# Side-chain variants of a minibinder against a pentraxin

The target was a pentraxin family member from Euteleostomi.

Target sequence: FRLSFTLRTNYMYVRAKRTLREELFALSVCLWLKPGSAGLGLGTPFSYSVPGQANELVLIEWGNNPMELLVNDKAATLPLALTDAKWHHVCVTWTTRDGVWEAYQDGVRRGTGENLAPWHPIKPSGIFILGQEQDTLGGRFDASQAFVGEISDLNLWGRVLGPTEVSQLAACEVRGTGDVLGWSEAALELHGGVAKLPLSACH

Starting binder sequence: HDTEEEIEARIKKVYKQFVKDYVKELKRKGYEYLTIGYGKDPKDDNTWIITVHYQLVDGRVEKVELWLSEKGEVPARRIRQ

In silico complex, binder last:
Amino acid sequence: FRLSFTLRTNYMYVRAKRTLREELFALSVCLWLKPGSAGLGLGTPFSYSVPGQANELVLIEWGNNPMELLVNDKAATLPLALTDAKWHHVCVTWTTRDGVWEAYQDGVRRGTGENLAPWHPIKPSGIFILGQEQDTLGGRFDASQAFVGEISDLNLWGRVLGPTEVSQLAACEVRGTGDVLGWSEAALELHGGVAKLPLSACH
Amino acid sequence: HDTEEEIEARIKKVYKQFVKDYVKELKRKGYEYLTIGYGKDPKDDNTWIITVHYQLVDGRVEKVELWLSEKGEVPARRIRQ
């Protein structure tokens, strides 16, 4: 299945019922996304907020800026080009060790960096939201930061995926299931008219 | 006629030296770097960008970008933020 966010609003979002139970010292977040229109920033396809830090883990593209990964409200610029209204596979990895991150588009690593929030494990007991940036835990959405488009196969692992694994996911050669958040296993709450459509991006 | 791997290895070498020199400069100014990375320019696959986010003494965050050719050379244009 895929999710469709049809309007730029402050009330269309999806909440995963599952939360993180333990700290993450490493992660990979991968998804298929199709922006609703060309030339606009994506908004926020994925956000995770915890008590005391609304921007614990965020993927966002806002304004004319490139996409960013936020960890503990610290931003890294991701060298991705996703605003052509086409389906793209995105993976972003991060680890506490030296704050190393990698960003992949369509199975190819586009960039890497270091010192992004080093020694800050991702805190448990938060709220996962698709389609909205969280200004407080679980809420206070801003329509200007909302994602409009389609999302499919969002998965979160508590480890850094290797380049071959990412390439296989992007080529639809494997259907990966995240051990923290799995697309096929997640209980999703759809809000504000988000549509659940048949067929994932890998059909 | 270089492979993508040969090009990136050259860029990574320039990146490592730039990080070493720039971190020293930031420390001399009393600044703290936040994250440093490199990747292909989203607008031009023949251009590479080193990006640095650093924090000023007053807490403001600044971004600096250095554009590199596939040979690891700075083109005629330079950008500082």

All structures and binding outcomes described here were predicted by computation, and none was measured in an assay.

## 1. Tyrosine 15 to lysine

Tyr15, on the binder's first helix, only grazed the target's Gly113 and Glu114. With lysine in its place, computed binding went down, and the starting design remained the current lead. Lys15 formed a salt bridge with Glu114, while binder Tyr33 lost its backbone hydrogen bond to target Asn115. The new charge pair may not have repaid the loss of an aromatic ring.

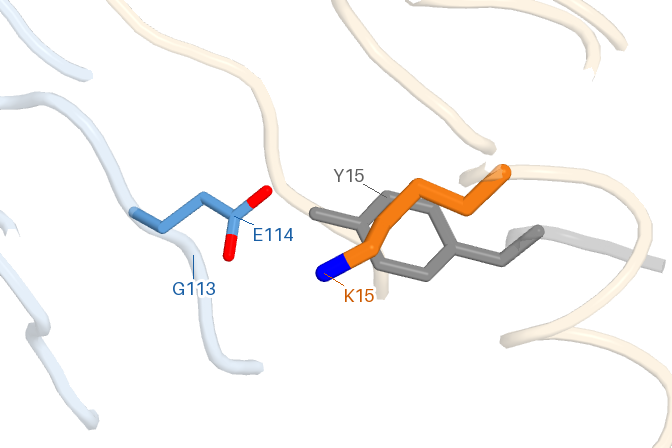
Tyrosine 15 (gray) to lysine (orange), with target Gly113 and Glu114 in blue. Only one of the repeated predictions is pictured each time, with dashes for its possible hydrogen bonds; the text follows the consensus of the predictions, so the two can differ.

## 2. Asparagine 46 to aspartate

Asn46 lay in a binder loop and made no lasting contact with the target. The mutation was predicted to be tolerated, without gain, and was not kept. Aspartate was equally unengaged, so its charge probably had little to act on.

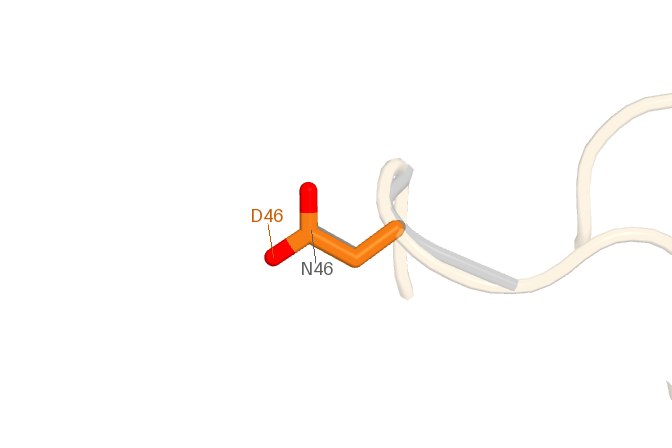
Asparagine 46 to aspartate, with no target residue near enough to draw.

## 3. Threonine 35 to serine

Thr35, on the binder's first strand, rested against target Ala76 and Leu116 and hydrogen-bonded to Trp101 and the backbone of Glu114. Serine was strongly favored by the calculation, and this candidate became the current lead.

Ser35 still touched Leu116, but its hydrogen bond now went to the backbone of target Ala75. On the binder's second strand, His53 gained packing and a hydrogen bond with Ala75, and Thr51 met target Thr77. Removing threonine's methyl group may have freed the hydroxyl to reorient and let both strands settle against the target.

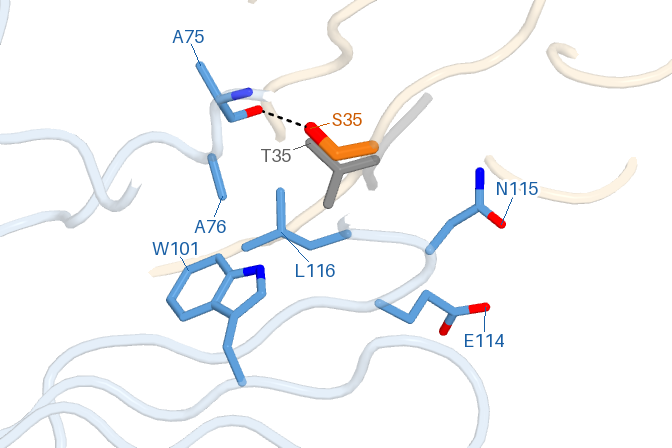
Threonine 35 to serine, among target Ala75, Ala76, Trp101, Glu114, Asn115 and Leu116.

## 4. Threonine 47 to valine

Thr47, on the binder's second strand, had no regular partner on the target. Valine left computed binding essentially unchanged, and the current lead stood. It too stayed clear of the target, which probably explains why exchanging a hydroxyl for a methyl mattered little.

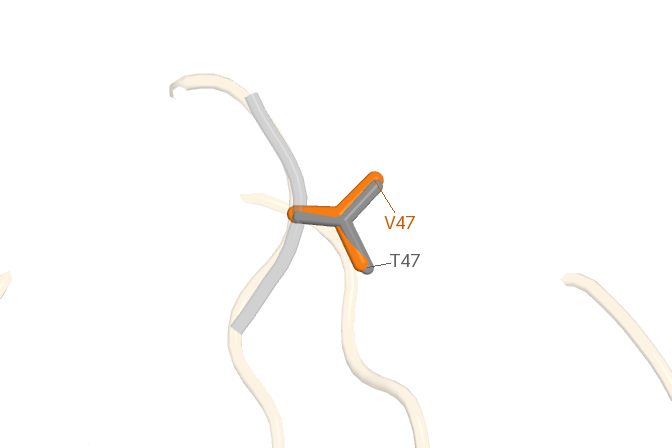
Threonine 47 to valine, with no target residue within drawing range.

## 5. Threonine 51 to valine

Binder Thr51 leaned against target Thr77. The calculation rated valine about equally, and it was not adopted. Val51 preserved the contact, with some rearrangement elsewhere in the interface. The two side chains have similar branched shapes, suggesting that this contact did not depend on the hydroxyl.

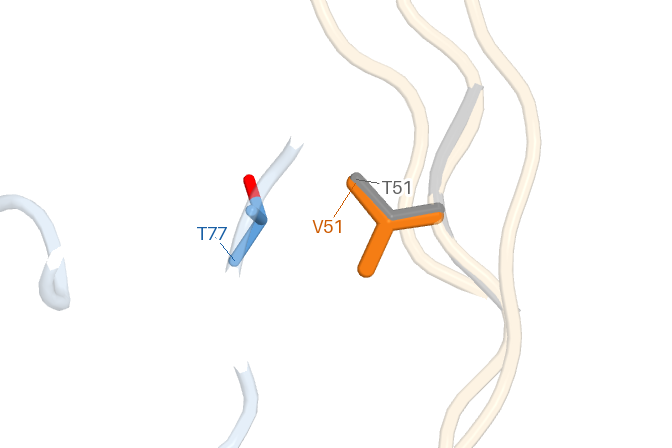
Threonine 51 to valine, beside target Thr77.

## 6. Histidine 53 to tryptophan

Binder His53 lay across target Ala75, Ala76 and Thr77 and hydrogen-bonded to the Ala75 backbone. The candidate was predicted to bind far worse and was set aside.

Trp53 touched Ala75 and formed a hydrogen bond to Thr77, but lost the bond to the backbone and the contact with Ala76. Binder Leu34 also parted from target Lys74, and binder Tyr33 lost its bond to target Asn115. The larger ring probably could not sit as histidine had, disturbing the first strand as well.

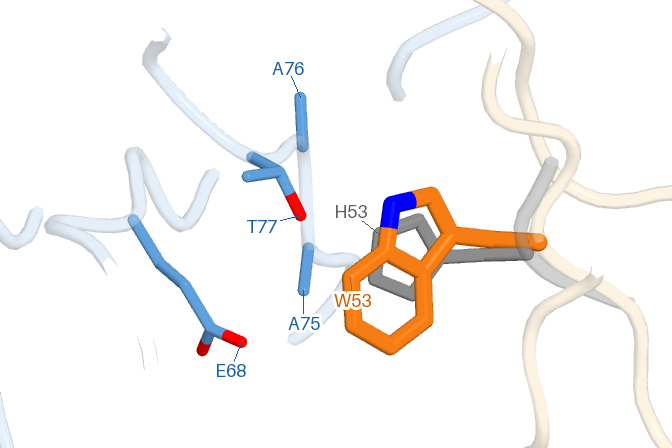
Histidine 53 to tryptophan, with target Glu68, Ala75, Ala76 and Thr77.

## 7. Serine 35 to tyrosine

In the current lead, Ser35 bonded to the backbone of target Ala75 and touched Leu116. Computed binding went down sharply with tyrosine, so serine stayed.

Tyr35 reached target Ala76 and Trp101 and hydrogen-bonded to the Thr77 backbone. However, binder Leu34, Thr51 and His53 lost their packing against target Lys74, Thr77 and Ala75, respectively. Since serine far outranked both threonine and tyrosine, extra bulk here seemed to keep neighboring residues from seating properly.

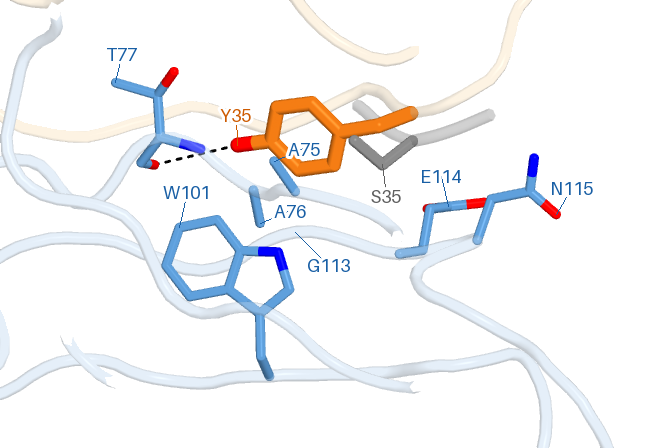
Serine 35 to tyrosine, with target residues including Ala75, Ala76, Thr77 and Trp101.

## 8. Arginine 80 to serine

Arg80, on the binder's fourth strand, made only glancing contact with target Asn64 and Asn65. The mutation was predicted to be neutral and was not carried forward. The shorter serine made no persistent contact, suggesting that this edge of the interface contributed little in the current lead.

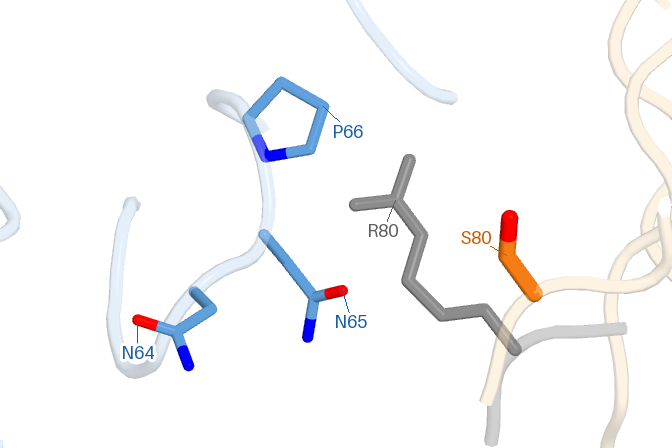
Arginine 80 to serine, near target Asn64, Asn65 and Pro66.

## 9. Tyrosine 15 to histidine

In the current lead, Tyr15 hydrogen-bonded to target Glu114. Histidine was predicted to be severely damaging, and tyrosine was retained.

His15 touched Glu114 without bonding to it, and the hydrogen bonds from binder Tyr33 to target Asn115 and from binder Lys63 to target Asn65 disappeared. With lysine also disfavored, the position appeared to need tyrosine's combination of a broad ring and a far-reaching hydroxyl.

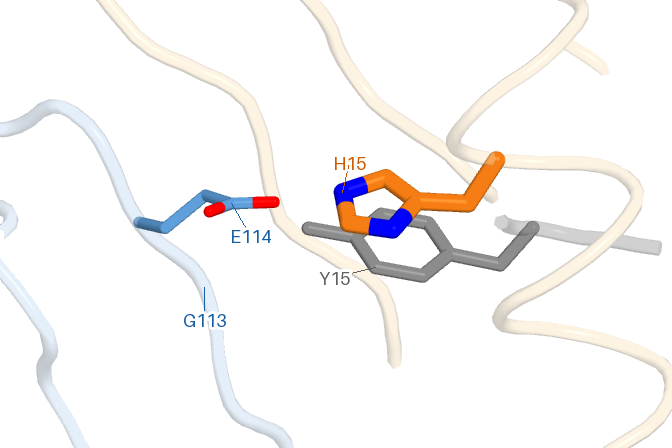
Tyrosine 15 to histidine, beside target Gly113 and Glu114.

## 10. Lysine 40 to tyrosine

Lys40, on the binder's first strand, paired backbone to backbone with target Arg110. Computed binding held about level, leaving the current lead in place. Tyr40 kept the hydrogen bond and added packing against Arg110. The useful interaction here probably belonged to the main chain, which either residue could supply.

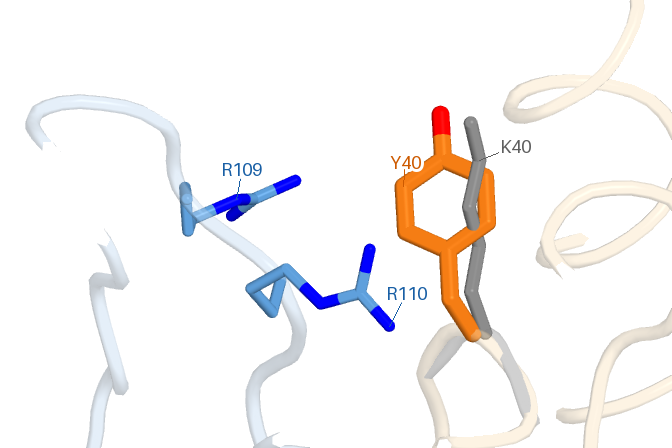
Lysine 40 to tyrosine, with target Arg109 and Arg110.

## 11. Glutamate 8 to methionine

Glu8, on the binder's first helix, formed a salt bridge with target Arg109. Methionine was disfavored by the calculation and was dropped. Met8 found no stable partner, and binder Tyr33 lost its bond to target Asn115. New packing by binder Tyr15 and Pro42 apparently could not make up for the missing charge pair.

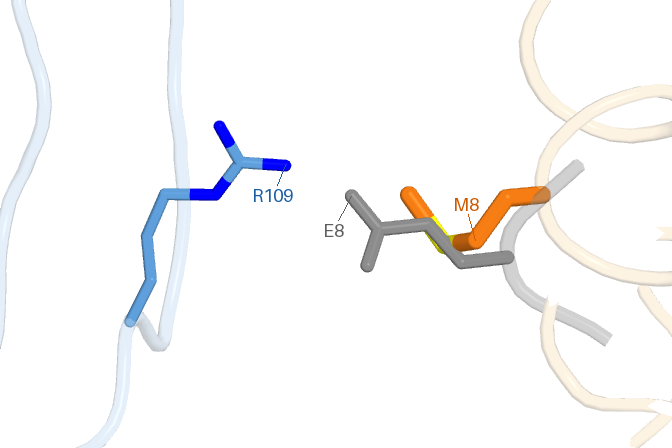
Glutamate 8 to methionine, near target Arg109.

## 12. Isoleucine 36 to serine

Ile36, on the binder's first strand, shared a backbone hydrogen bond with target Glu114 and also pressed against that residue. Computed binding went up, and the candidate became the current lead, carrying serine at both 35 and 36.

Ser36 kept the backbone bond but gave up the packing, while binder Tyr15 settled against Glu114 and binder Lys40 against target Arg110. A small polar residue may have suited the charged glutamate better and left room for the tyrosine. The binder's Tyr33 and Lys63 lost their hydrogen bonds here too, so those losses alone were unlikely to explain the earlier setbacks.

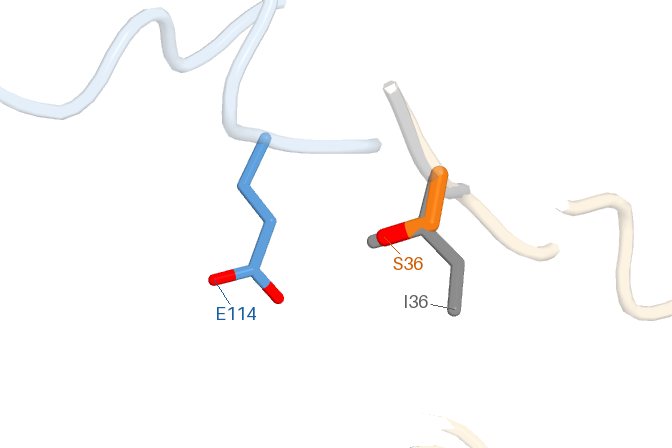
Isoleucine 36 to serine, beside target Glu114.

## 13. Proline 75 to leucine

Pro75, on the binder's fourth strand, had no sustained contact with the target. Leucine was predicted to be advantageous and joined the two serines in the current lead.

Leu75 did not engage the target either. Binder Lys63 regained its bond to target Asn65, and binder Lys40 lost its packing against target Arg110, but these shifts did not clearly explain the gain. Proline lacks a backbone amide hydrogen and often distorts strands, so its replacement may have steadied the binder's own fold.

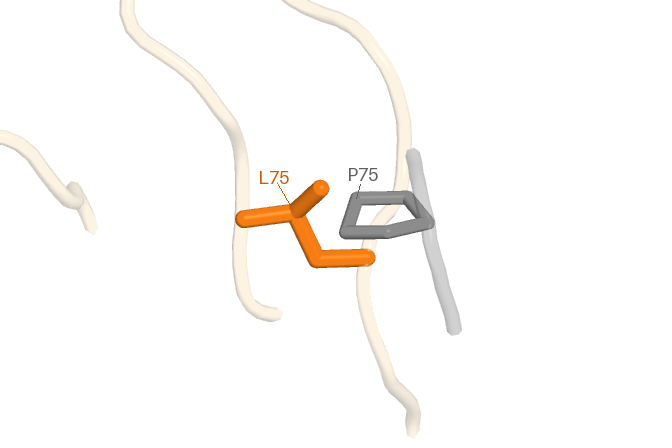
Proline 75 to leucine, with no target residue close enough to show.

## 14. Tyrosine 38 to phenylalanine

Tyr38, on the binder's first strand, lay against target Thr112 and paired with its backbone. The calculation showed no clear preference, and tyrosine stayed. Phe38 reproduced both interactions, implying that the hydroxyl was dispensable.

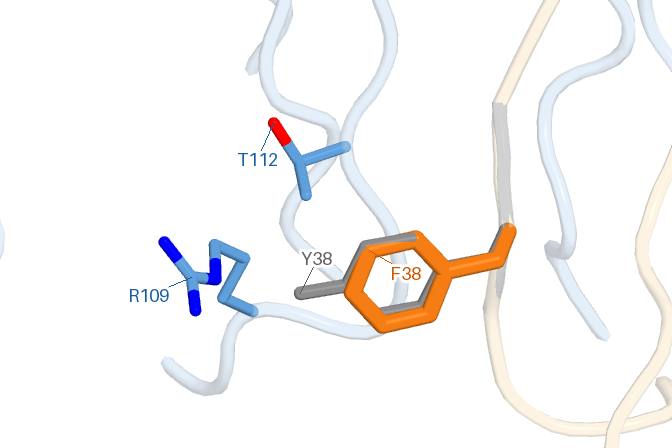
Tyrosine 38 to phenylalanine, with target Arg109 and Thr112.

## 15. Leucine 34 to histidine

Leu34, also on the binder's first strand, touched target Lys74 and hydrogen-bonded through its backbone to target Asn115. Histidine was predicted to be tolerated but offered no advantage, so it was not kept. His34 preserved both contacts, suggesting some latitude in the side chain here.

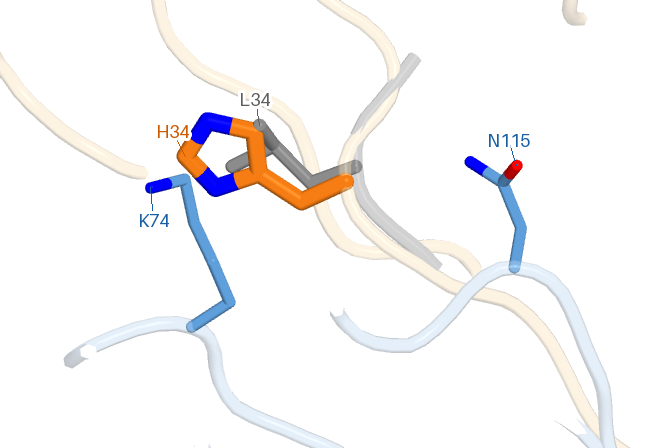
Leucine 34 to histidine, with target Lys74 and Asn115.

## The resulting design and the target's preferences

Candidate 13 was the best overall. It combined threonine 35 to serine, isoleucine 36 to serine and proline 75 to leucine, and was predicted to bind far better than the starting design, with a confidently modelled interface.

Final binder sequence: HDTEEEIEARIKKVYKQFVKDYVKELKRKGYEYLSSGYGKDPKDDNTWIITVHYQLVDGRVEKVELWLSEKGEVLARRIRQ

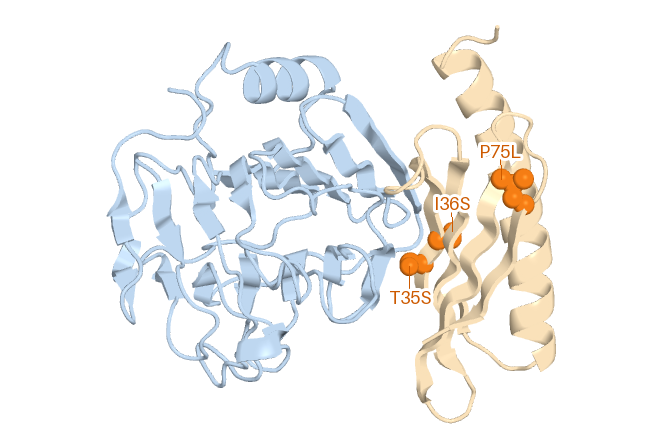
The final complex, with the target pale blue, the binder pale orange and the side chains that differ from the start as orange spheres.

The predictions favored a binder whose first strand paired with a target strand, joining the backbones of binder residues 36, 38 and 40 to target Glu114, Thr112 and Arg110. Small, polar serine was preferred at 36 and especially at 35, whereas positions 34, 38 and 40 accepted the ring-bearing replacements tried.

Around that strand, the calculation favored binder histidine at 53 against target Ala75 and Ala76, tyrosine at 15 against target Glu114, and an acidic residue at 8 opposite target Arg109. Either threonine or valine served at binder position 51, and leucine was preferred to proline at 75, outside the interface.

The predictions argued against added bulk at binder positions 35 and 53, lysine or histidine at 15, and loss of the charge at 8, even where such mutations created new contacts.